# Fitting a Nanobody to a Mixed Greasy and Polar Surface

The target is N(4)-acetylcytidine amidohydrolase from Gammaproteobacteria, an enzyme that removes the acetyl group from N(4)-acetylcytidine. The binder is a nanobody, a single antibody domain that reaches its target mainly through three loops, CDR1, CDR2 and CDR3. Residues are numbered sequentially along each chain, not by an antibody scheme.

Target: MASTAIVPTDITFFERLIPSILAGIKVITIRDEAESHYKPNTIVDLLSNEHGTYYGKLQIISVSPLNFNEINEFHAQQEGMNLPTLKALIKDIYPTTENLYLIEYKLIQ

Starting binder: EVQLVESGGGLVQTGDSLRLSCAASGSISGADVMAWFRQAPGKQRELVARVLQSGNKDYADFAKVRFTISRDTAKQTVYLQMSSLRPEDTAVYYCAVVIDFDLYWGQGTQVTVSS

Predicted starting complex, target first:
Amino acid sequence: MASTAIVPTDITFFERLIPSILAGIKVITIRDEAESHYKPNTIVDLLSNEHGTYYGKLQIISVSPLNFNEINEFHAQQEGMNLPTLKALIKDIYPTTENLYLIEYKLIQ
Amino acid sequence: EVQLVESGGGLVQTGDSLRLSCAASGSISGADVMAWFRQAPGKQRELVARVLQSGNKDYADFAKVRFTISRDTAKQTVYLQMSSLRPEDTAVYYCAVVIDFDLYWGQGTQVTVSS
């Protein structure tokens, strides 16, 4: 394209993370490059990873690069979990990836 | 597994202070987050304050100056100290705790601030 850029229309999370998203406790996600192609001000369907269950809609606020070694207490606050828990979760999902992306979103009524 | 009971709410006048308590039954030693939310009639529930296991705290803008969250993990309790209360602070205040990604809610305590 004149490439045709495909903006994702959904975003998936593990089921266990969904309650914190719906409560407004978890307002960011940290992804690798393959899952970083969200565009600010777009609306995506909030789905569970395990079953594709629809839970609502999120508005994407921002997407920015974030190295693993830059993850700090602010990100833990925004994720709604302890910093060691957050880092362990990220390493479980992305064991060799250091160049990540910070995606901020908000729940839409 | 975990039950949360809020207390300390009531009817107060503008400018007064209140201290809310949230007592947990069961274990909260592994809690990732402890938080206070509020919900006014006809409005969505909103975060007031939260504290991580590390002790790091975060406040909504309306709460940054007037409210203080604290925790006593030995007593399995979280507090919200509210000062300079205003009628717009009238709401049911809820305690919430995240443990191993499970979210637990209390039943709420009513705070009513008269003009």

The site poses a mixed chemical problem. The target's L17, P19, I25 and M81 are hydrophobic and favor greasy partners. Close by, E73 is negatively charged, Q77 and N82 are polar, and R16 is positively charged. A good binder must bury grease against the first group while satisfying the polar groups of the second.

In the starting model, CDR3 covers the greasy part: the binder's F101 lies against R16, L17, M81 and T85, and its L103 against P19 and I25. CDR2 meets the polar helix: L52 rests on A76 and Q77, S54 hydrogen-bonds to E73, and N56 to Q77. From CDR1, D32 hydrogen-bonds to N82 and T85. Beneath them, the side chain of R50 hydrogen-bonds to the backbone of I25 and Q77.

All structures and outcomes here are computed, and no experiment has checked them. Each step is compared with the incumbent, the best design so far.

## Step 1: D58S

Modeling suggests that, upon D58S, the binder gains affinity for the target, and the mutant becomes the incumbent. Position 58 lies at the end of CDR2, where the aspartate touched the target's Q77. The serine touches it too, while the backbone of the binder's N56 gains a hydrogen bond to Q77 and that of D100 one to R16. A likely reason is that the aspartate's charge had no opposite charge to meet at the neutral Q77, so a small polar residue serves better.

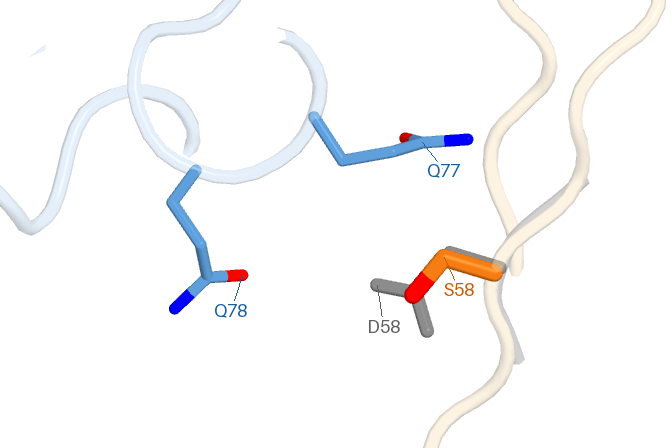
Close-up of D58S beside the target's Q77 and Q78, with the old side chain in gray, the new one in orange and the target's residues in blue. Here and below, any dashes link polar atoms that lie close in one sampled model; the description keeps to bonds found in a majority of the models.

## Step 2: L52V + D100E + L103R

The binder carrying L52V + D100E + L103R is predicted to underperform the incumbent by a wide margin, so the incumbent stays. Before the change, L52 in CDR2 covered A76 and Q77, the backbone of D100 in CDR3 bonded to R16, and L103 sat on P19. The model finds no reliable placement for the mutant, so its new contacts cannot be read. L103R probably contributes, since it brings a positive charge to a greasy spot, but the three mutations are not separated.

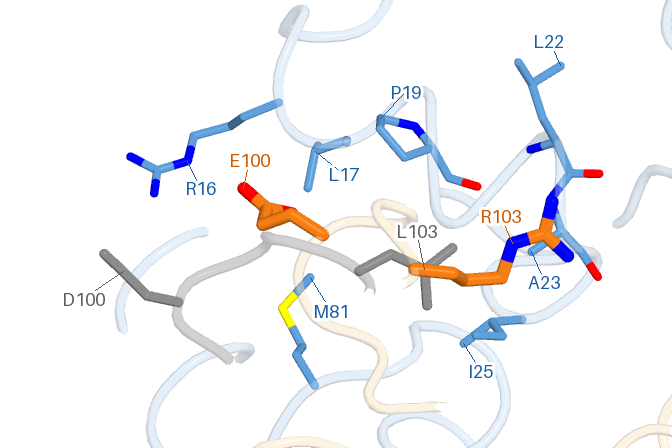
Close-up of D100E and L103R, laid onto the earlier design's pose, near the target's R16, L17, P19 and I25.

## Step 3: S54P + F101L + L103K

S54P + F101L + L103K: a much worse binder, by prediction, and the incumbent is kept. The binder shifts to a different pose. L101 now rests on the target's I30, E79, I90 and I93, and K103 on L89 and I93, while P54 holds no lasting contact where S54 had bonded to E73. Proline's side chain cannot hydrogen-bond, and leucine lacks the aromatic ring that had covered R16 and L17. Either loss could loosen the original fit, as could the lysine.

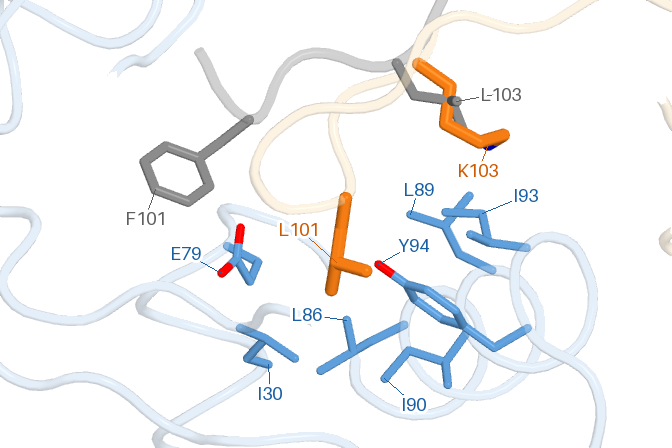
Close-up of F101L and L103K, with the old binder laid onto the new pose, near the target's I30, E79, L89, I90 and I93.

## Step 4: N56S + V98L + D102T

Under N56S + V98L + D102T, binding to the target is predicted to be better, and this triple mutant becomes the incumbent. In CDR2, S56 reproduces every contact N56 had: packing on E73 and hydrogen bonds to Q77 from both side chain and backbone. In CDR3, L98 only grazes S20 and G80, and position 102 touches nothing before or after. L103 regains I25, but D32 loses its contact with M81 and its bond to the backbone of N82, and D100 loses R16. The contacts do not account for the gain, nor show which mutation brings it.

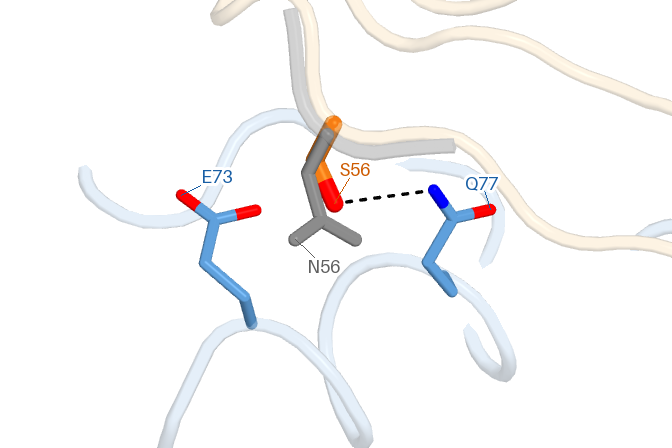
Close-up of N56S beside the target's E73 and Q77.

## Step 5: D32N + S54H + S56H

Modeling suggests that, upon D32N + S54H + S56H, the binder loses much of its affinity for the target, so the incumbent stands. D32 in CDR1 had bonded to N82, S54 to E73, and S56 to Q77 while touching E73. No dependable pose emerges for the mutant. The set removes a negative charge facing N82 and replaces two small hydroxyl side chains with bulky rings. Crowding along the polar helix is a plausible cause, though the set cannot apportion blame.

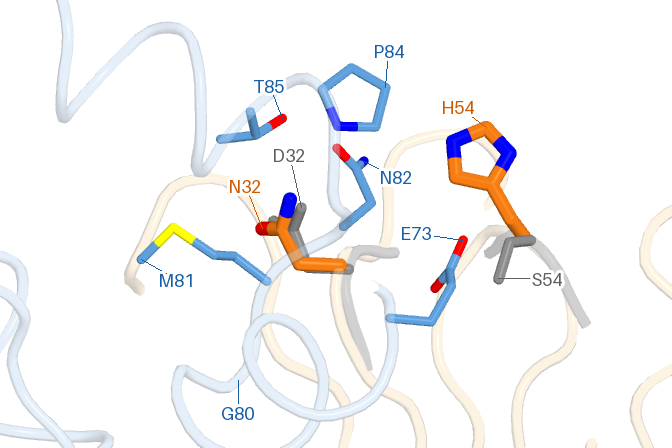
Close-up of D32N and S54H near the target's E73, M81, N82 and T85.

## Step 6: L52I

The binder carrying L52I is predicted to underperform the incumbent, which therefore remains. This mutation is tested alone, so the result belongs to position 52. Leucine had covered both A76 and Q77; isoleucine keeps only Q77. The neighboring R50 also loses its packing on Q77, though S56 gains some. Isoleucine is as greasy as leucine but branches closer to the backbone, so shape, not hydrophobicity, is the likelier problem.

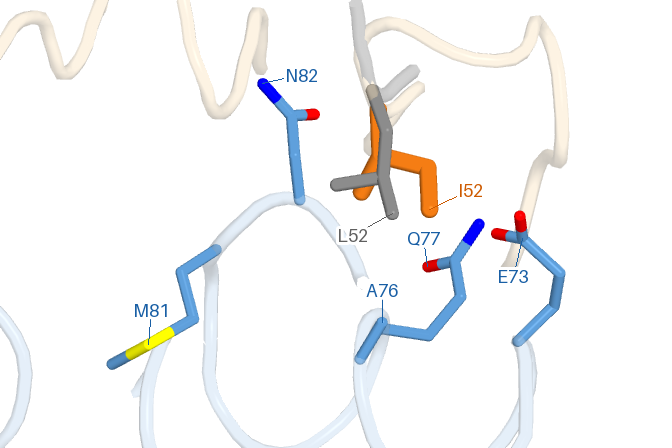
Close-up of L52I near the target's E73, A76, Q77 and M81.

## Step 7: M34L + S56Y + F101Y

M34L + S56Y + F101Y: a better binder, by prediction, and the new incumbent. Position 34, in CDR1, makes no steady contact with either residue. In CDR2, S56 gave up its hydrogen bonds to Q77, and the Y56 that replaces it spreads over E73, F74 and Q77. In CDR3, Y101 keeps the hold on R16 and L17 that F101 had, and R50 gains a side-chain bond to Q77. The broad aromatic surface of Y56 may repay the lost bonds, but the three mutations arrive together.

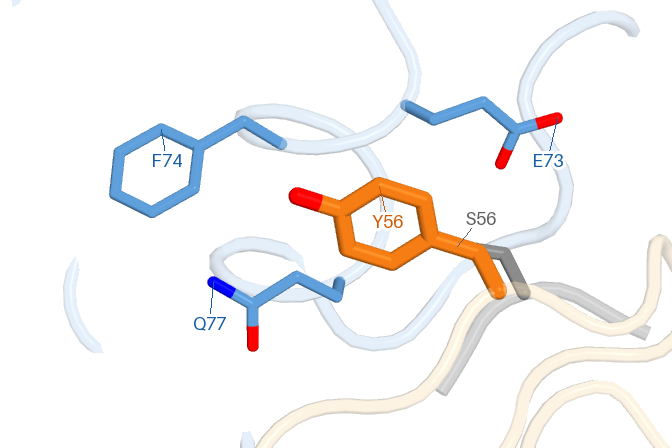
Close-up of S56Y against the target's E73, F74 and Q77.

## Step 8: L52I + Y56N + S58L

Under L52I + Y56N + S58L, binding to the target is predicted to be far worse, and the incumbent is unchanged. All three positions lie in CDR2 and had met Q77: L52 also covered A76, Y56 also covered E73 and F74, and S58 hydrogen-bonded to Q77. The mutant has no pose worth interpreting. L52I was already unfavorable alone, and S58L puts a greasy side chain where a polar one had bonded, so both are suspects.

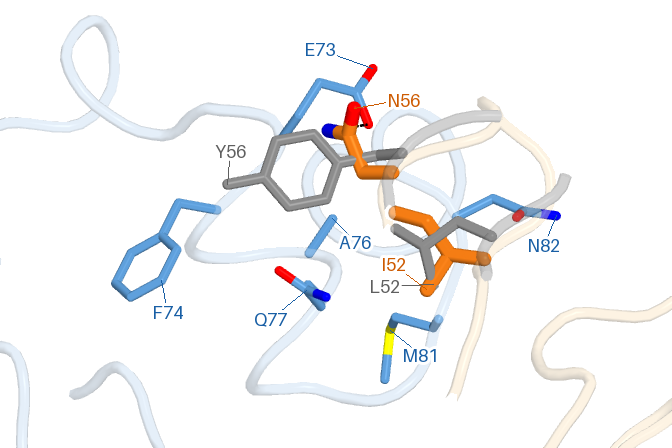
Close-up of L52I and Y56N near the target's E73, F74, A76 and Q77.

## Step 9: L52M + Y56S

Modeling suggests that, upon L52M + Y56S, the binder gains affinity for the target, and the double mutant becomes the incumbent. M52 gives up A76 but keeps Q77 and reaches G80 and M81. S56 trades the tyrosine's broad packing for hydrogen bonds to E73 and Q77, and the backbone of K57 adds another to Q77. In exchange, R50 loses its side-chain bond to Q77, and S58 its contacts there. Methionine's long, flexible, greasy chain probably suits M81, though the pair is not tested apart.

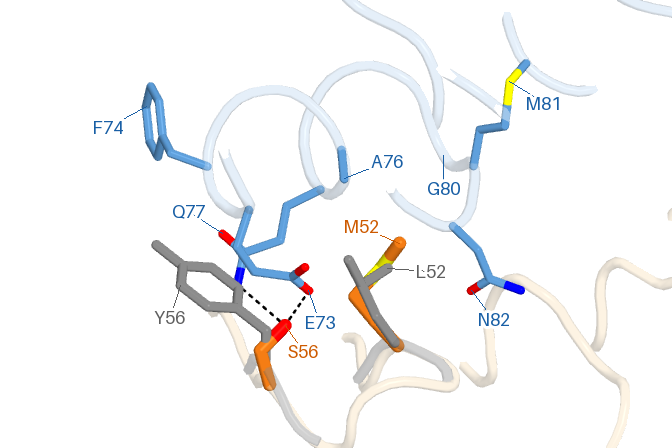
Close-up of L52M and Y56S near the target's E73, Q77, G80 and M81.

## Step 10: V33A + S58N

The binder carrying V33A + S58N is predicted to fall far short of the incumbent, which stays in place. V33, in CDR1, rested on G80, while S58 only brushed Q77. The mutant's position on the target is left unresolved. Alanine offers less greasy surface than valine, which may weaken the hold at G80, but S58N could matter as well.

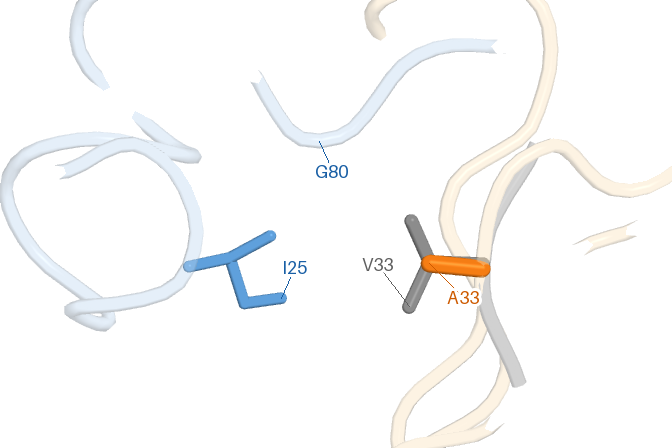
Close-up of V33A near the target's I25 and G80.

## Step 11: S54T + Y101L + L103Y

S54T + Y101L + L103Y: a much worse binder, by prediction, so the incumbent carries on. S54 had bonded to E73, Y101 had lain on R16 and L17, and L103 on I25. The model cannot place this variant with confidence. Y101L again strips the aromatic ring from position 101, and L103Y puts a larger, more polar residue beside I25. Either could disturb CDR3, and the set does not say which does.

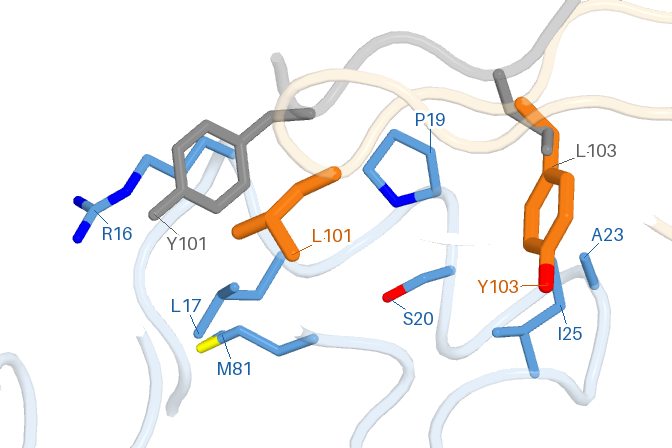
Close-up of Y101L and L103Y, laid onto the earlier design's pose, near the target's R16, L17, P19 and I25.

## Step 12: V33D + S56N + L103I

Under V33D + S56N + L103I, binding to the target is predicted to be far worse, and the incumbent holds. V33 had packed on G80, S56 had bonded to E73 and Q77, and L103 had covered I25. Again no firm pose is available. V33D is the most drastic change, placing a negative charge where a greasy side chain had been, and is a reasonable suspect, but nothing isolates it.

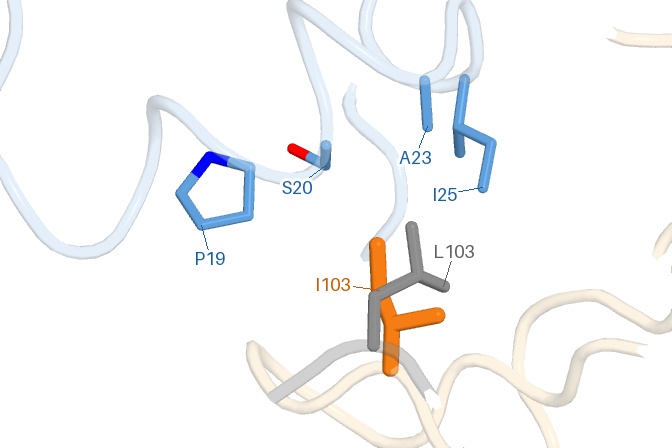
Close-up of L103I near the target's P19, S20, A23 and I25.

## Step 13: L98T + Y101W

Modeling suggests that, upon L98T + Y101W, the binder loses affinity for the target, and the incumbent is retained. The contacts alone would suggest otherwise: W101 keeps R16 and L17 and adds M81 and T85, and L103 gains P19. Against that, T98 no longer grazes G80, and the backbone of K57 drops its bond to Q77. These small losses do not clearly explain the result. The lesson is that more contacts need not mean a better predicted binder.

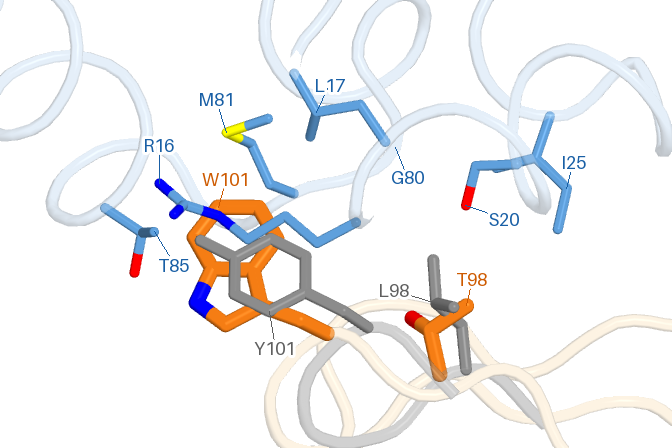
Close-up of Y101W and L98T near the target's R16, L17, I25, M81 and T85.

## Step 14: Y101F

The binder carrying Y101F is predicted to match the incumbent, which is kept for want of a gain. F101 lies on R16 and L17 just as Y101 did. L103 gains P19, while Q44 loses Q109, Q53 loses its packing on N82, and the K57 backbone loses Q77. As a lone mutation, this is a clean comparison: the ring seems to matter here, and the tyrosine's hydroxyl adds little.

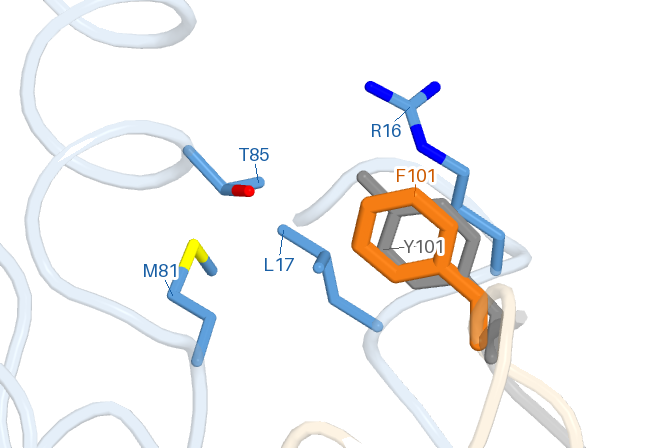
Close-up of Y101F near the target's R16, L17, M81 and T85.

## Step 15: M52S

M52S: a far worse binder, by prediction, and the incumbent remains. M52 had spanned Q77, G80 and M81; S52 keeps no steady contact at all. The damage spreads, as D32 loses both hydrogen bonds to N82 and S56 loses its bond to E73. V33 gains I25 and S58 gains Q77, without making up the difference. With only one mutation made, the likely reason is simple: a short polar side chain cannot replace a long greasy one here.

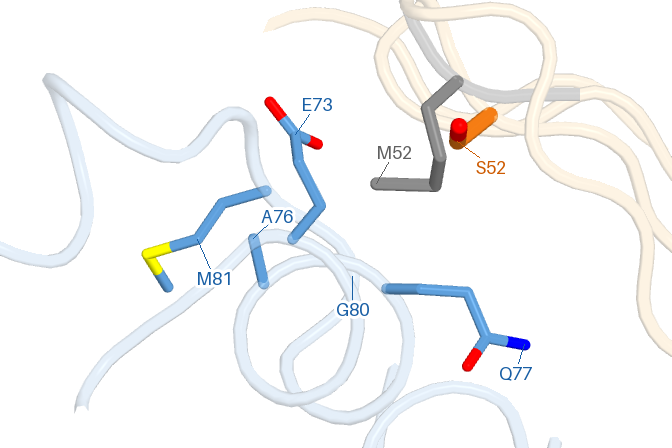
Close-up of M52S near the target's E73, Q77, G80 and M81.

## Step 16: R50F + S56V + L103I

Under R50F + S56V + L103I, binding to the target is predicted to be far worse, and the incumbent survives. R50's side chain had bonded to the backbone of I25 and Q77; F50 still packs on both residues but cannot make those bonds. V56 likewise keeps Q77 but loses its hydrogen bonds and E73. I103 moves from I25 to P19. Trading polar groups for grease probably leaves the target's polar groups unsatisfied, although L103I may contribute.

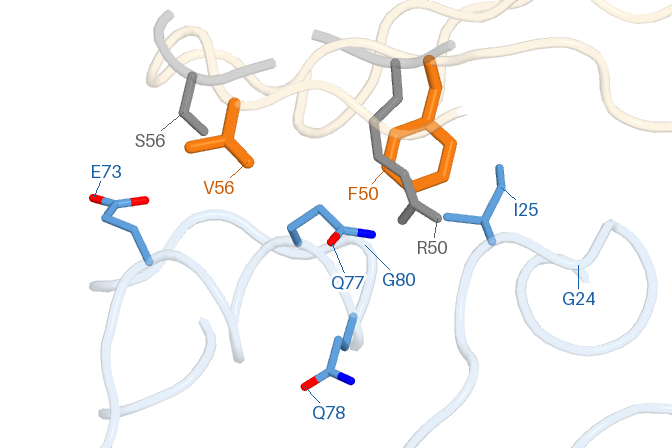
Close-up of R50F and S56V near the target's I25, E73 and Q77.

## Step 17: D32E + S54H

Modeling suggests that, upon D32E + S54H, the binder loses affinity for the target, so the incumbent stays. E32 keeps the negative charge, the contact with M81 and a bond to the N82 side chain, but loses the one to the N82 backbone. H54 leaves E73 and rests on N82 instead. Glutamate is longer than aspartate, so length as well as charge may matter at position 32, but the lost bond to E73 is an equally good explanation.

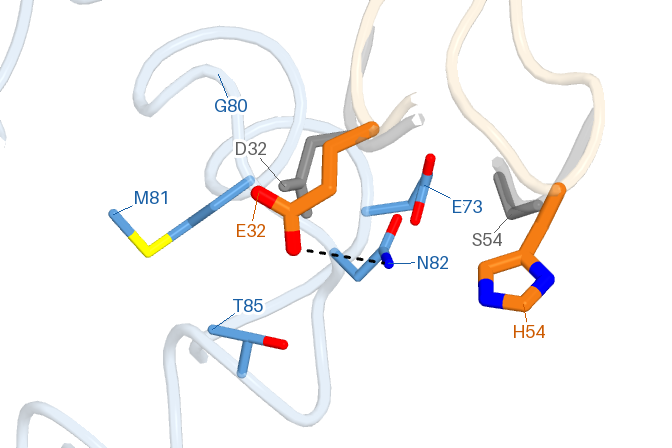
Close-up of D32E and S54H near the target's E73, M81 and N82.

## Step 18: S54F + L98I + Y101D

The binder carrying S54F + L98I + Y101D is predicted to underperform the incumbent by a wide margin, and the incumbent is not replaced. D101 forms a salt bridge with R16 but abandons L17. F54 packs on N82 and P84 and loses the bond to E73, while I98 packs on I25 and L103 moves from I25 to P19. The new salt bridge evidently does not offset the rest, perhaps because a charged residue cannot cover greasy L17 as a ring does.

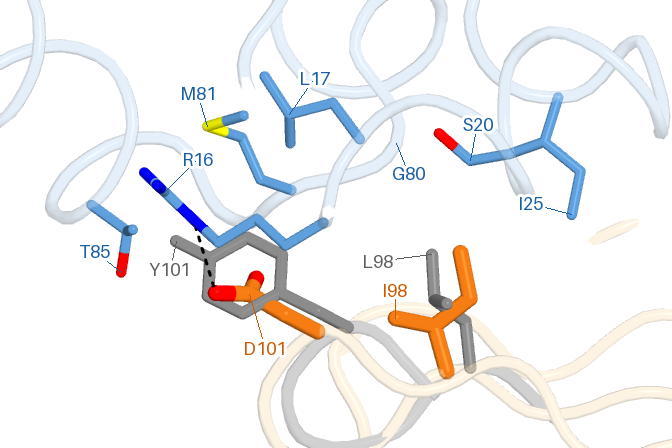
Close-up of Y101D and L98I near the target's R16, L17, I25 and G80.

## The final design

The best design is the one from Step 9. It differs from the starting binder by M34L, L52M, N56S, D58S, V98L, F101Y and D102T, and is predicted to bind far better.

Final binder: EVQLVESGGGLVQTGDSLRLSCAASGSISGADVLAWFRQAPGKQRELVARVMQSGSKSYADFAKVRFTISRDTAKQTVYLQMSSLRPEDTAVYYCAVLIDYTLYWGQGTQVTVSS

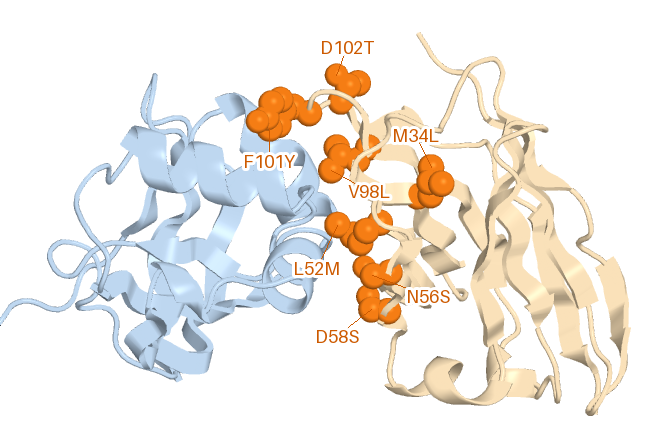
The whole final complex, with the target in pale blue, the binder in pale orange and the side chains that differ from the start as orange spheres.

## What this target wants from a binder

The clearest lesson is at position 52, which faces Q77, G80 and M81. The predictions favor a long, flexible, greasy side chain: isoleucine and serine each lose when tested alone, and methionine appears in the best design. At position 101, over R16 and L17, they favor an aromatic ring. Phenylalanine and tyrosine are equivalent, while leucine, tryptophan and aspartate appear only in losing sets.

Along the polar helix, small polar residues do well. Serine at 58 beats aspartate on its own. Serine at 54 bonds to E73, and every set that replaces it loses. Position 56 is more tolerant, since both serine and tyrosine occur in winning sets, but histidine and valine occur only in losing ones.

Other advice is less certain, because the mutations came in groups. The predictions favor keeping D32 for N82, V33 for G80, R50 for the backbone of I25 and Q77, and L103 for I25 and P19. They give reason to avoid charge at 33 and 103, grease in place of R50, and bulk at 54. Above all, they favor matching each patch's chemistry over simply adding contacts.